User: The target is a TlpA family protein disulfide reductase from Gammaproteobacteria, and the binder is an 89-residue minibinder.

Target sequence: MKLLILIVFMAFWLTGCTQPGDELPGAGQWRVINYWAIWCAPCREEIPELNALDDRTELMVFAVNYDGQNGEALQAQAAEMGITFTLLEQDPGATLGVERPRVLPTTLLVNPQGAVTDTLVGPQTLESLLTVWRGRSER

Starting binder sequence: SSEVEEYFKKLIEEIIEKMKNGEDPEEVAEKGFKELLEYAKSKESDYLDYFALFMEYLKAYAKKNPEEKEKVKKIMELFQELMLEALNN

No laboratory test stands behind anything said here about binding: the structures and the effects of each swap alike come from a structure prediction model. The first mutant is K59L. Lys59 is on the binder's helix 3, where it forms a salt bridge with the target's Asp67 and also sits near Arg100, a like charge. Does K59L improve predicted binding to the target?

Reply: No, it makes predicted binding much worse, so the starting design remains the running best. The model no longer settles on a believable pose, which leaves no contacts to read for Leu59. A likely factor is that leucine has no charge to offer Asp67, and losing that seems to cost more than escaping Arg100 gains.

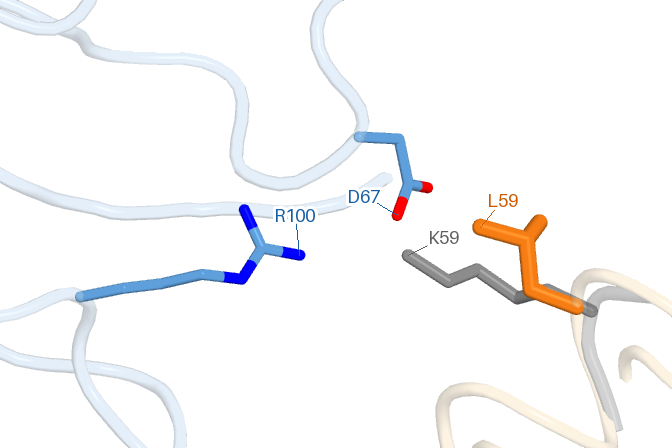
K59L laid onto the starting design's pose, with the old side chain in gray, the new one in orange, and the target's Asp67 and Arg100 in blue. Each close-up shows one of several predicted models, with close polar atoms joined by dashes; the discussion ignores those that don't recur across predictions.

User: Next is F51H, also on helix 3. Phe51 has only a marginal contact with the target's Arg102. Which direction does the predicted affinity move with this swap?

Reply: Downward, and a long way, by the model's estimate. The running best is still the starting design. Again the model has no trustworthy placement for the mutant, so His51 can't be assigned any contacts. Since Phe51 hardly meets the target, its value may lie inside the binder: a greasy ring can help hold helices together, and the more polar histidine would do that less well. That is an inference, not something the contacts show.

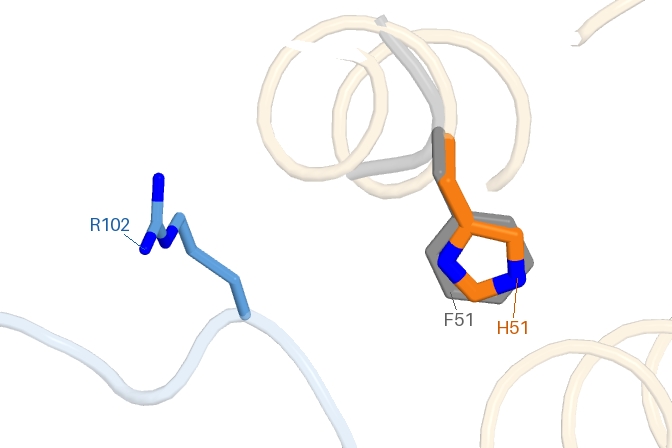
F51H, shown beside the target's Arg102.

User: Now a double mutant on helix 4, K73Y with E77N. Both Lys73 and Glu77 lie against the target's Trp39. Relative to the running best, would the pair be expected to raise or lower binding?

Reply: Raise it, most likely, and by a large margin. Both swaps carry forward into the running best. Tyr73 now lies against Ile38 as well as Trp39, while the Asn77 side chain hydrogen-bonds to the backbone of Ala41 and packs against that residue. An aromatic ring is a natural partner for Trp39, and a small amide can bond with exposed backbone. The two swaps arrive together, though, so this mutant can't say how much each contributes.

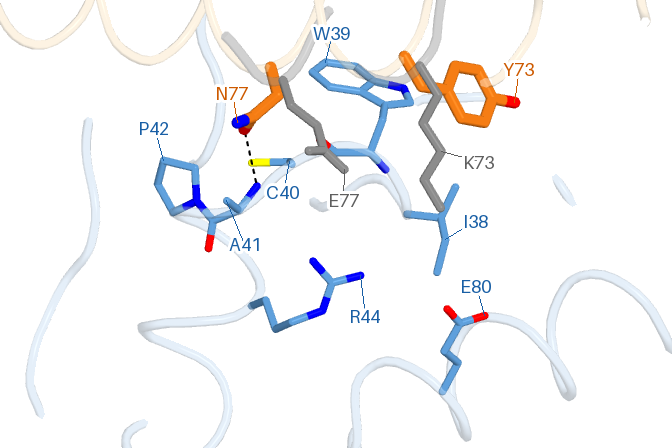
K73Y and E77N, with the target's Ile38, Trp39 and Ala41 among the residues drawn.

User: M76R stays on helix 4. Met76 packs against Trp39, so the swap puts a positive charge where there was a greasy side chain. Real talk, is M76R expected to be bad news for binding?

Reply: No, good news: predicted binding rises clearly, and Arg76 joins Tyr73 and Asn77 in the running best. Arg76 keeps the packing on Trp39 and adds a salt bridge with Asp67. Lys59 gives up its own salt bridge there, hydrogen-bonds to Asp67's backbone instead, and is no longer close to Arg100. The opposite charges of Arg76 and Asp67 may account for part of the gain.

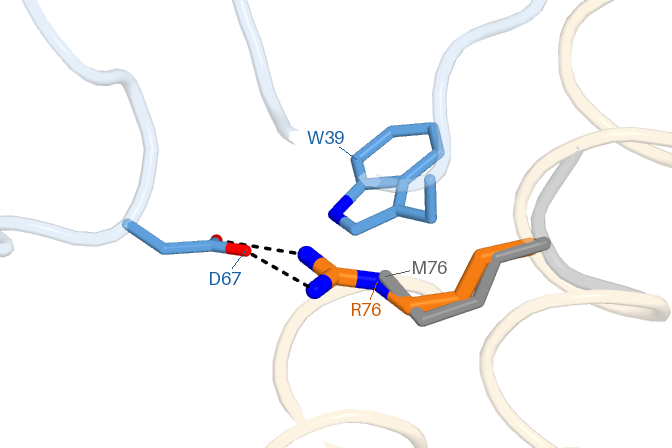
M76R, with the target's Trp39 and Asp67.

User: Back to position 77 with N77Y. In the running best, Asn77 packs on Trp39 and Ala41, and its side chain hydrogen-bonds to Ala41's backbone. Does a tyrosine there improve predicted binding to the target?

Reply: No, the model expects much worse binding, so Asn77 stays. Tyr77 still touches both Trp39 and Ala41, but the hydrogen bond to Ala41's backbone is gone. Lys59 also drifts back toward Arg100, while Leu87 picks up packing on Val103. The lost hydrogen bond and tyrosine's much greater bulk are the likeliest reasons.

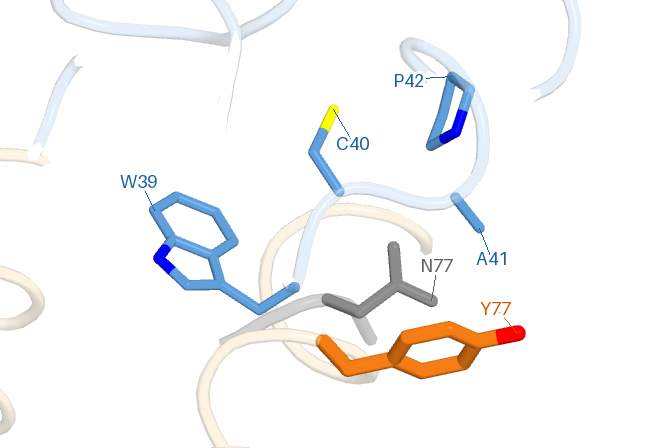
N77Y, with the target's Trp39, Cys40, Ala41 and Pro42.

User: Another double mutant: N77E and Q80N. Asn77 has the contacts just described. Gln80, about one helical turn further along helix 4, packs on Trp39 and Leu104 and hydrogen-bonds through its side chain to Leu104's backbone. Which direction does the predicted affinity move?

Reply: Nowhere much; the prediction has it staying about where it was, and neither swap is kept. Glu77 holds on to Ala41 but loses Trp39 and the hydrogen bond. Asn80 reproduces all of Gln80's listed contacts. Lys59 again comes near Arg100. One swap could be offsetting the other, but the pair alone can't show that.

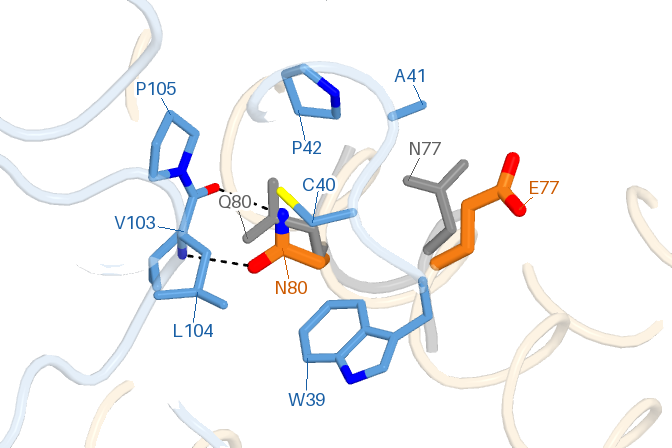
N77E and Q80N, with the target's Trp39, Ala41 and Leu104 among the residues drawn.

User: R76L next. Arg76 packs on Trp39 and forms the salt bridge with Asp67. Relative to the running best, would leucine be expected to raise or lower binding?

Reply: Lower it, most likely, and severely, so Arg76 stays. Leu76 still packs on Trp39 but can't pair with Asp67. Lys59 takes that salt bridge back, at the price of its backbone hydrogen bond and a return toward Arg100, and Asn77 loses Trp39. Leucine is shorter than arginine as well as uncharged, and either could matter; the contacts don't fully explain so large a fall.

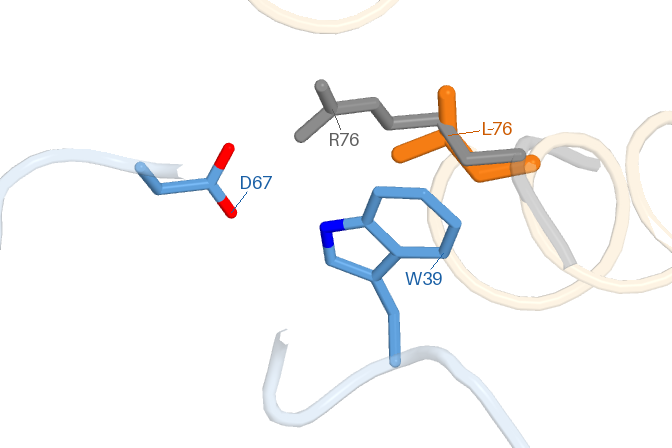
R76L, with the target's Trp39 and Asp67.

User: Then Q80N by itself, with Asn77 left in place. Gln80 still packs on Trp39 and Leu104 and hydrogen-bonds to Leu104's backbone. Real talk, is Q80N expected to be bad news for binding?

Reply: No, good news: binding is predicted to improve clearly, and Asn80 enters the running best beside Tyr73, Arg76 and Asn77. The listed contacts are the same before and after, so they don't explain the gain. Asparagine has the same amide on a shorter side chain, which may simply fit better. The result also suggests that N77E was a drag in the earlier pair.

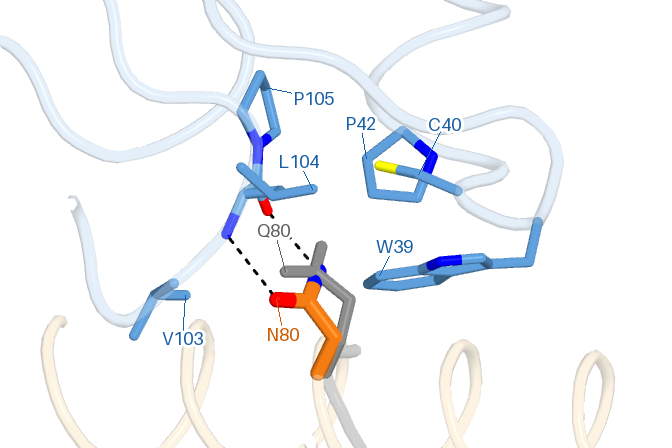
Q80N, with the target's Trp39, Val103 and Leu104 among the residues drawn.

User: K59P and N77A come together. Lys59 packs on Asp67 and its side chain hydrogen-bonds to Asp67's backbone; Asn77 has its usual contacts with Trp39 and Ala41. Does this pair improve predicted binding to the target?

Reply: No, predicted binding gets worse, and the running best is unchanged. Pro59 has no lasting contact with the target, and Ala77 keeps only Trp39. The damage spreads: Met55 and Tyr73 both come off Trp39, Tyr73 leaves Ile38 too, and Arg76 ends up near the like-charged Arg100. Proline tends to disrupt helices, which could explain the wider shift, but alanine's missing amide may hurt as well, and the two effects can't be separated here.

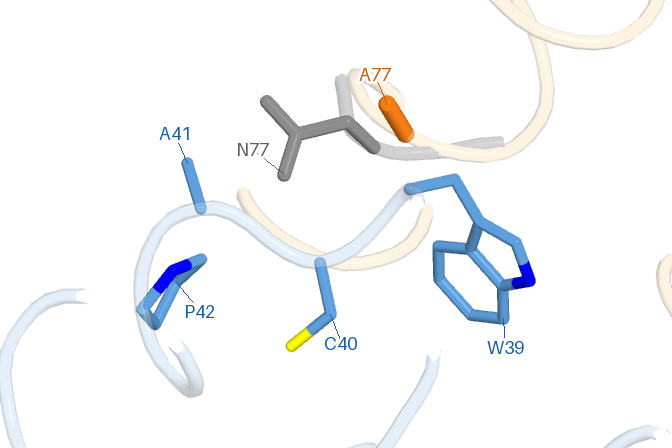
The N77A half of the double mutant, with the target's Trp39, Cys40, Ala41 and Pro42.

User: Position 76 again, this time R76M, which restores the starting residue in the newer background. Arg76 packs on Trp39 and pairs with Asp67. Which direction does the predicted affinity move?

Reply: Nowhere; it is expected to hold about level, and Arg76 stays in the running best. Met76 packs on Trp39, and Lys59 regains its salt bridge with Asp67 while losing the backbone hydrogen bond and moving near Arg100. So Arg76's charge doesn't look essential in this background. Methionine is long and flexible, like arginine, which may be why it is tolerated where leucine is not.

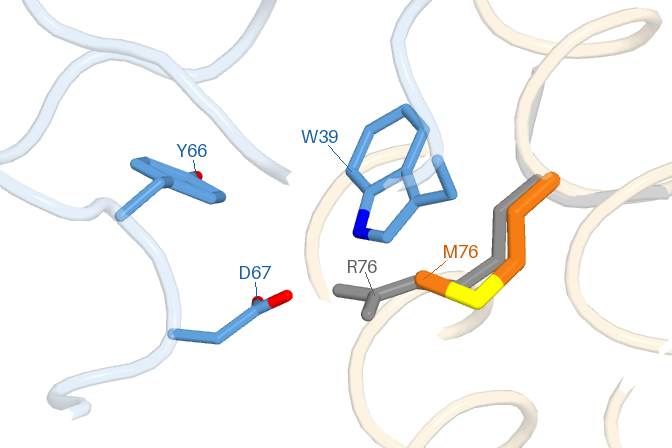
R76M, with the target's Trp39, Tyr66 and Asp67.

User: N77V trades the amide for a small, greasy, branched side chain. Asn77 packs on Trp39 and Ala41 and hydrogen-bonds to Ala41's backbone. Relative to the running best, would valine be expected to raise or lower binding?

Reply: Lower it, most likely, and by a lot; Asn77 is retained. Val77 touches Trp39 but loses Ala41 altogether, hydrogen bond included. Nearby, Tyr73 comes off Ile38 and Glu81 comes off Pro42. Valine has no polar group to bond with the backbone, which probably contributes, as it may have with tyrosine.

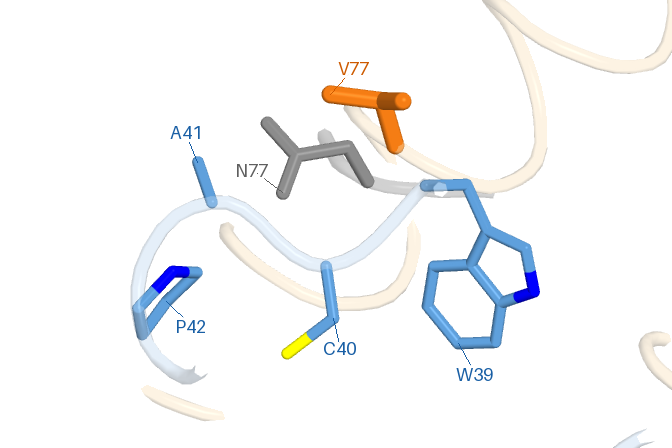
N77V, with the target's Trp39, Cys40, Ala41 and Pro42.

User: Over on helix 3, M55F. Met55 packs against Trp39, and phenylalanine would put a ring there. Real talk, is that expected to be bad news for binding?

Reply: Yes, binding is predicted to suffer, so Met55 stays. Phe55 does pack on Trp39, and Leu87 gains Val103, but Ala52 loses its contact with Arg102. The contacts give only a partial explanation. A stiffer, bulkier ring may not fit as easily as flexible methionine between the helix and the target.

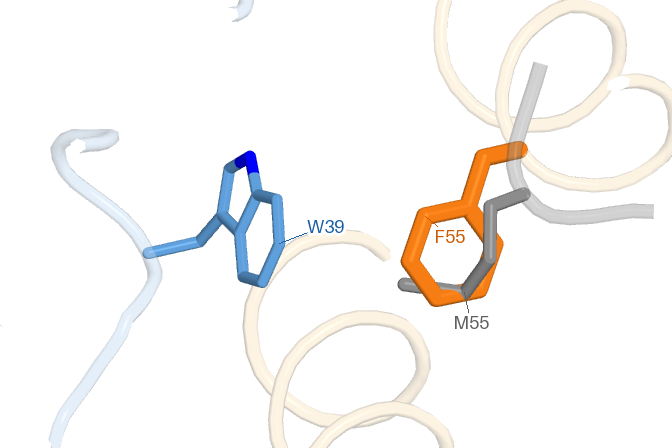
M55F, with the target's Trp39.

User: A helix 4 pair, R76E with L84M. Arg76 packs on Trp39 and pairs with Asp67; Leu84 packs on Pro42 and Val103. Does the pair improve predicted binding to the target?

Reply: No, the model expects worse binding, and neither swap is kept. Glu76 still lies on Trp39 but now brings a negative charge up to the negative Asp67. Met84 keeps both of Leu84's contacts. Elsewhere, Asp46 loses its salt bridge with Arg102, Lys59 its hydrogen bond to Asp67's backbone, and Asn77 its packing on Ala41. Charge repulsion at position 76 is the more obvious suspect, but L84M isn't tested alone.

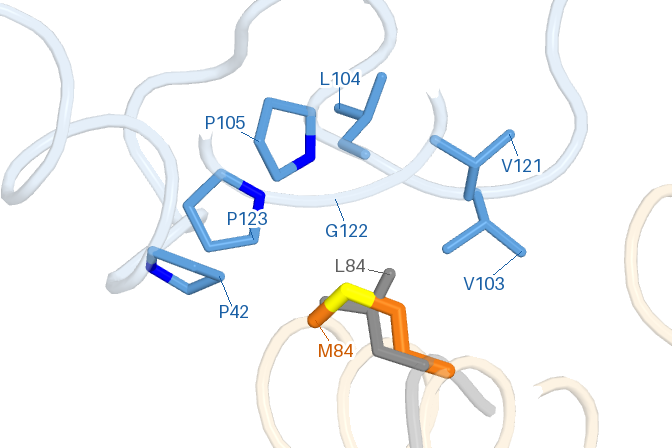
The L84M half of the double mutant, with the target's Pro42 and Val103 among the residues drawn.

User: Y73F removes just a hydroxyl. Tyr73 packs on Ile38 and Trp39. Which direction does the predicted affinity move?

Reply: It stays put, as far as the model can tell, and Tyr73 remains. Phe73 packs on the same two residues, and the only other listed change is Lys59 coming near Arg100. The aromatic ring probably does most of the work here, with the hydroxyl adding little.

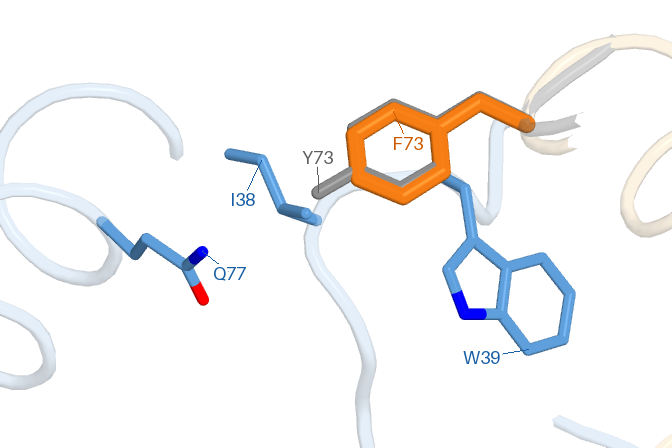
Y73F, with the target's Ile38, Trp39 and Gln77.

User: K59H, then. Lys59 packs on Asp67 and hydrogen-bonds to its backbone. Relative to the running best, would histidine be expected to raise or lower binding?

Reply: Neither; it would likely leave predicted binding about unchanged, and Lys59 is kept. His59 still packs on Asp67 without the hydrogen bond, so that bond doesn't seem critical. Unlike leucine, histidine is polar and can carry a positive charge, which may suit a spot beside an acidic residue.

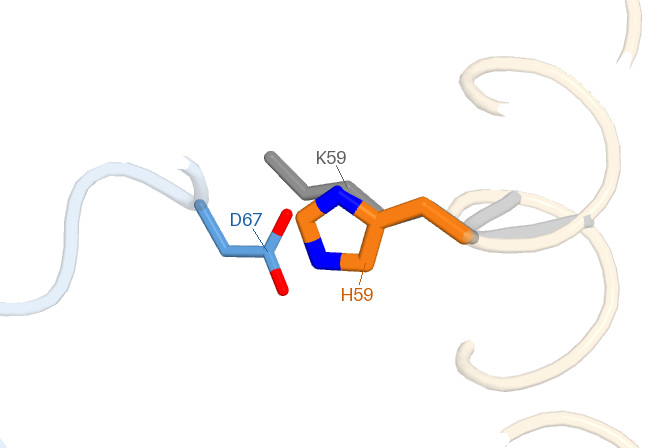
K59H, with the target's Asp67.

User: N80L replaces an amide with a greasy side chain of similar size. Asn80 packs on Trp39 and Leu104 and hydrogen-bonds to Leu104's backbone. Real talk, is N80L expected to be bad news for binding?

Reply: Yes, binding is predicted to suffer badly, and Asn80 stays. The model can't place this mutant with any confidence, so there are no new contacts to compare. Leucine can't make the side-chain hydrogen bond that both glutamine and asparagine make to Leu104, and that is the likeliest reason.

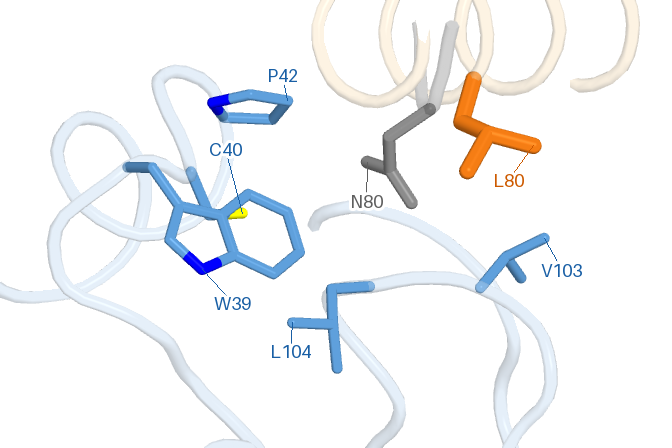
N80L, with the target's Trp39, Pro42, Val103 and Leu104 among the residues drawn.

User: Which sequence stands at the end, and what does this target want from a binder?

Reply: The overall best is the starting design plus K73Y, M76R, E77N and Q80N, and it is predicted to bind far better than the start.

Final binder sequence: SSEVEEYFKKLIEEIIEKMKNGEDPEEVAEKGFKELLEYAKSKESDYLDYFALFMEYLKAYAKKNPEEKEKVYKIRNLFNELMLEALNN

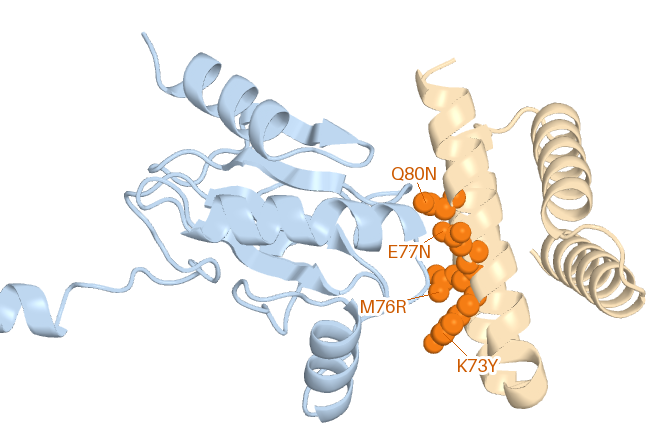
The whole final complex, with the target in pale blue, the binder in pale orange, and the side chains that differ from the start as orange spheres.

The predictions favor a helix 4 that covers Trp39 and its neighbors while bonding to exposed backbone. Position 73 suits an aromatic ring, with or without a hydroxyl. Position 77 wants asparagine, which reaches Ala41's backbone; tyrosine and valine both look costly there. Position 80 wants a side-chain amide for Leu104's backbone, the shorter asparagine over glutamine, and not leucine. Position 76 takes a long, flexible side chain, arginine or methionine. Leucine is a poor choice, and glutamate probably is too, though it was tried only alongside L84M.

On helix 3, position 59 near Asp67 accepts lysine or histidine but not leucine; proline is doubtful, having been tried only with N77A. Met55 is preferred to phenylalanine against Trp39, and Phe51 is best left alone despite hardly touching the target. Asp46 and Asp49 pair with Arg102, and Glu56 with Arg100. Those acids were never swapped, but their charges suit the target's arginines, so keeping them is the cautious choice.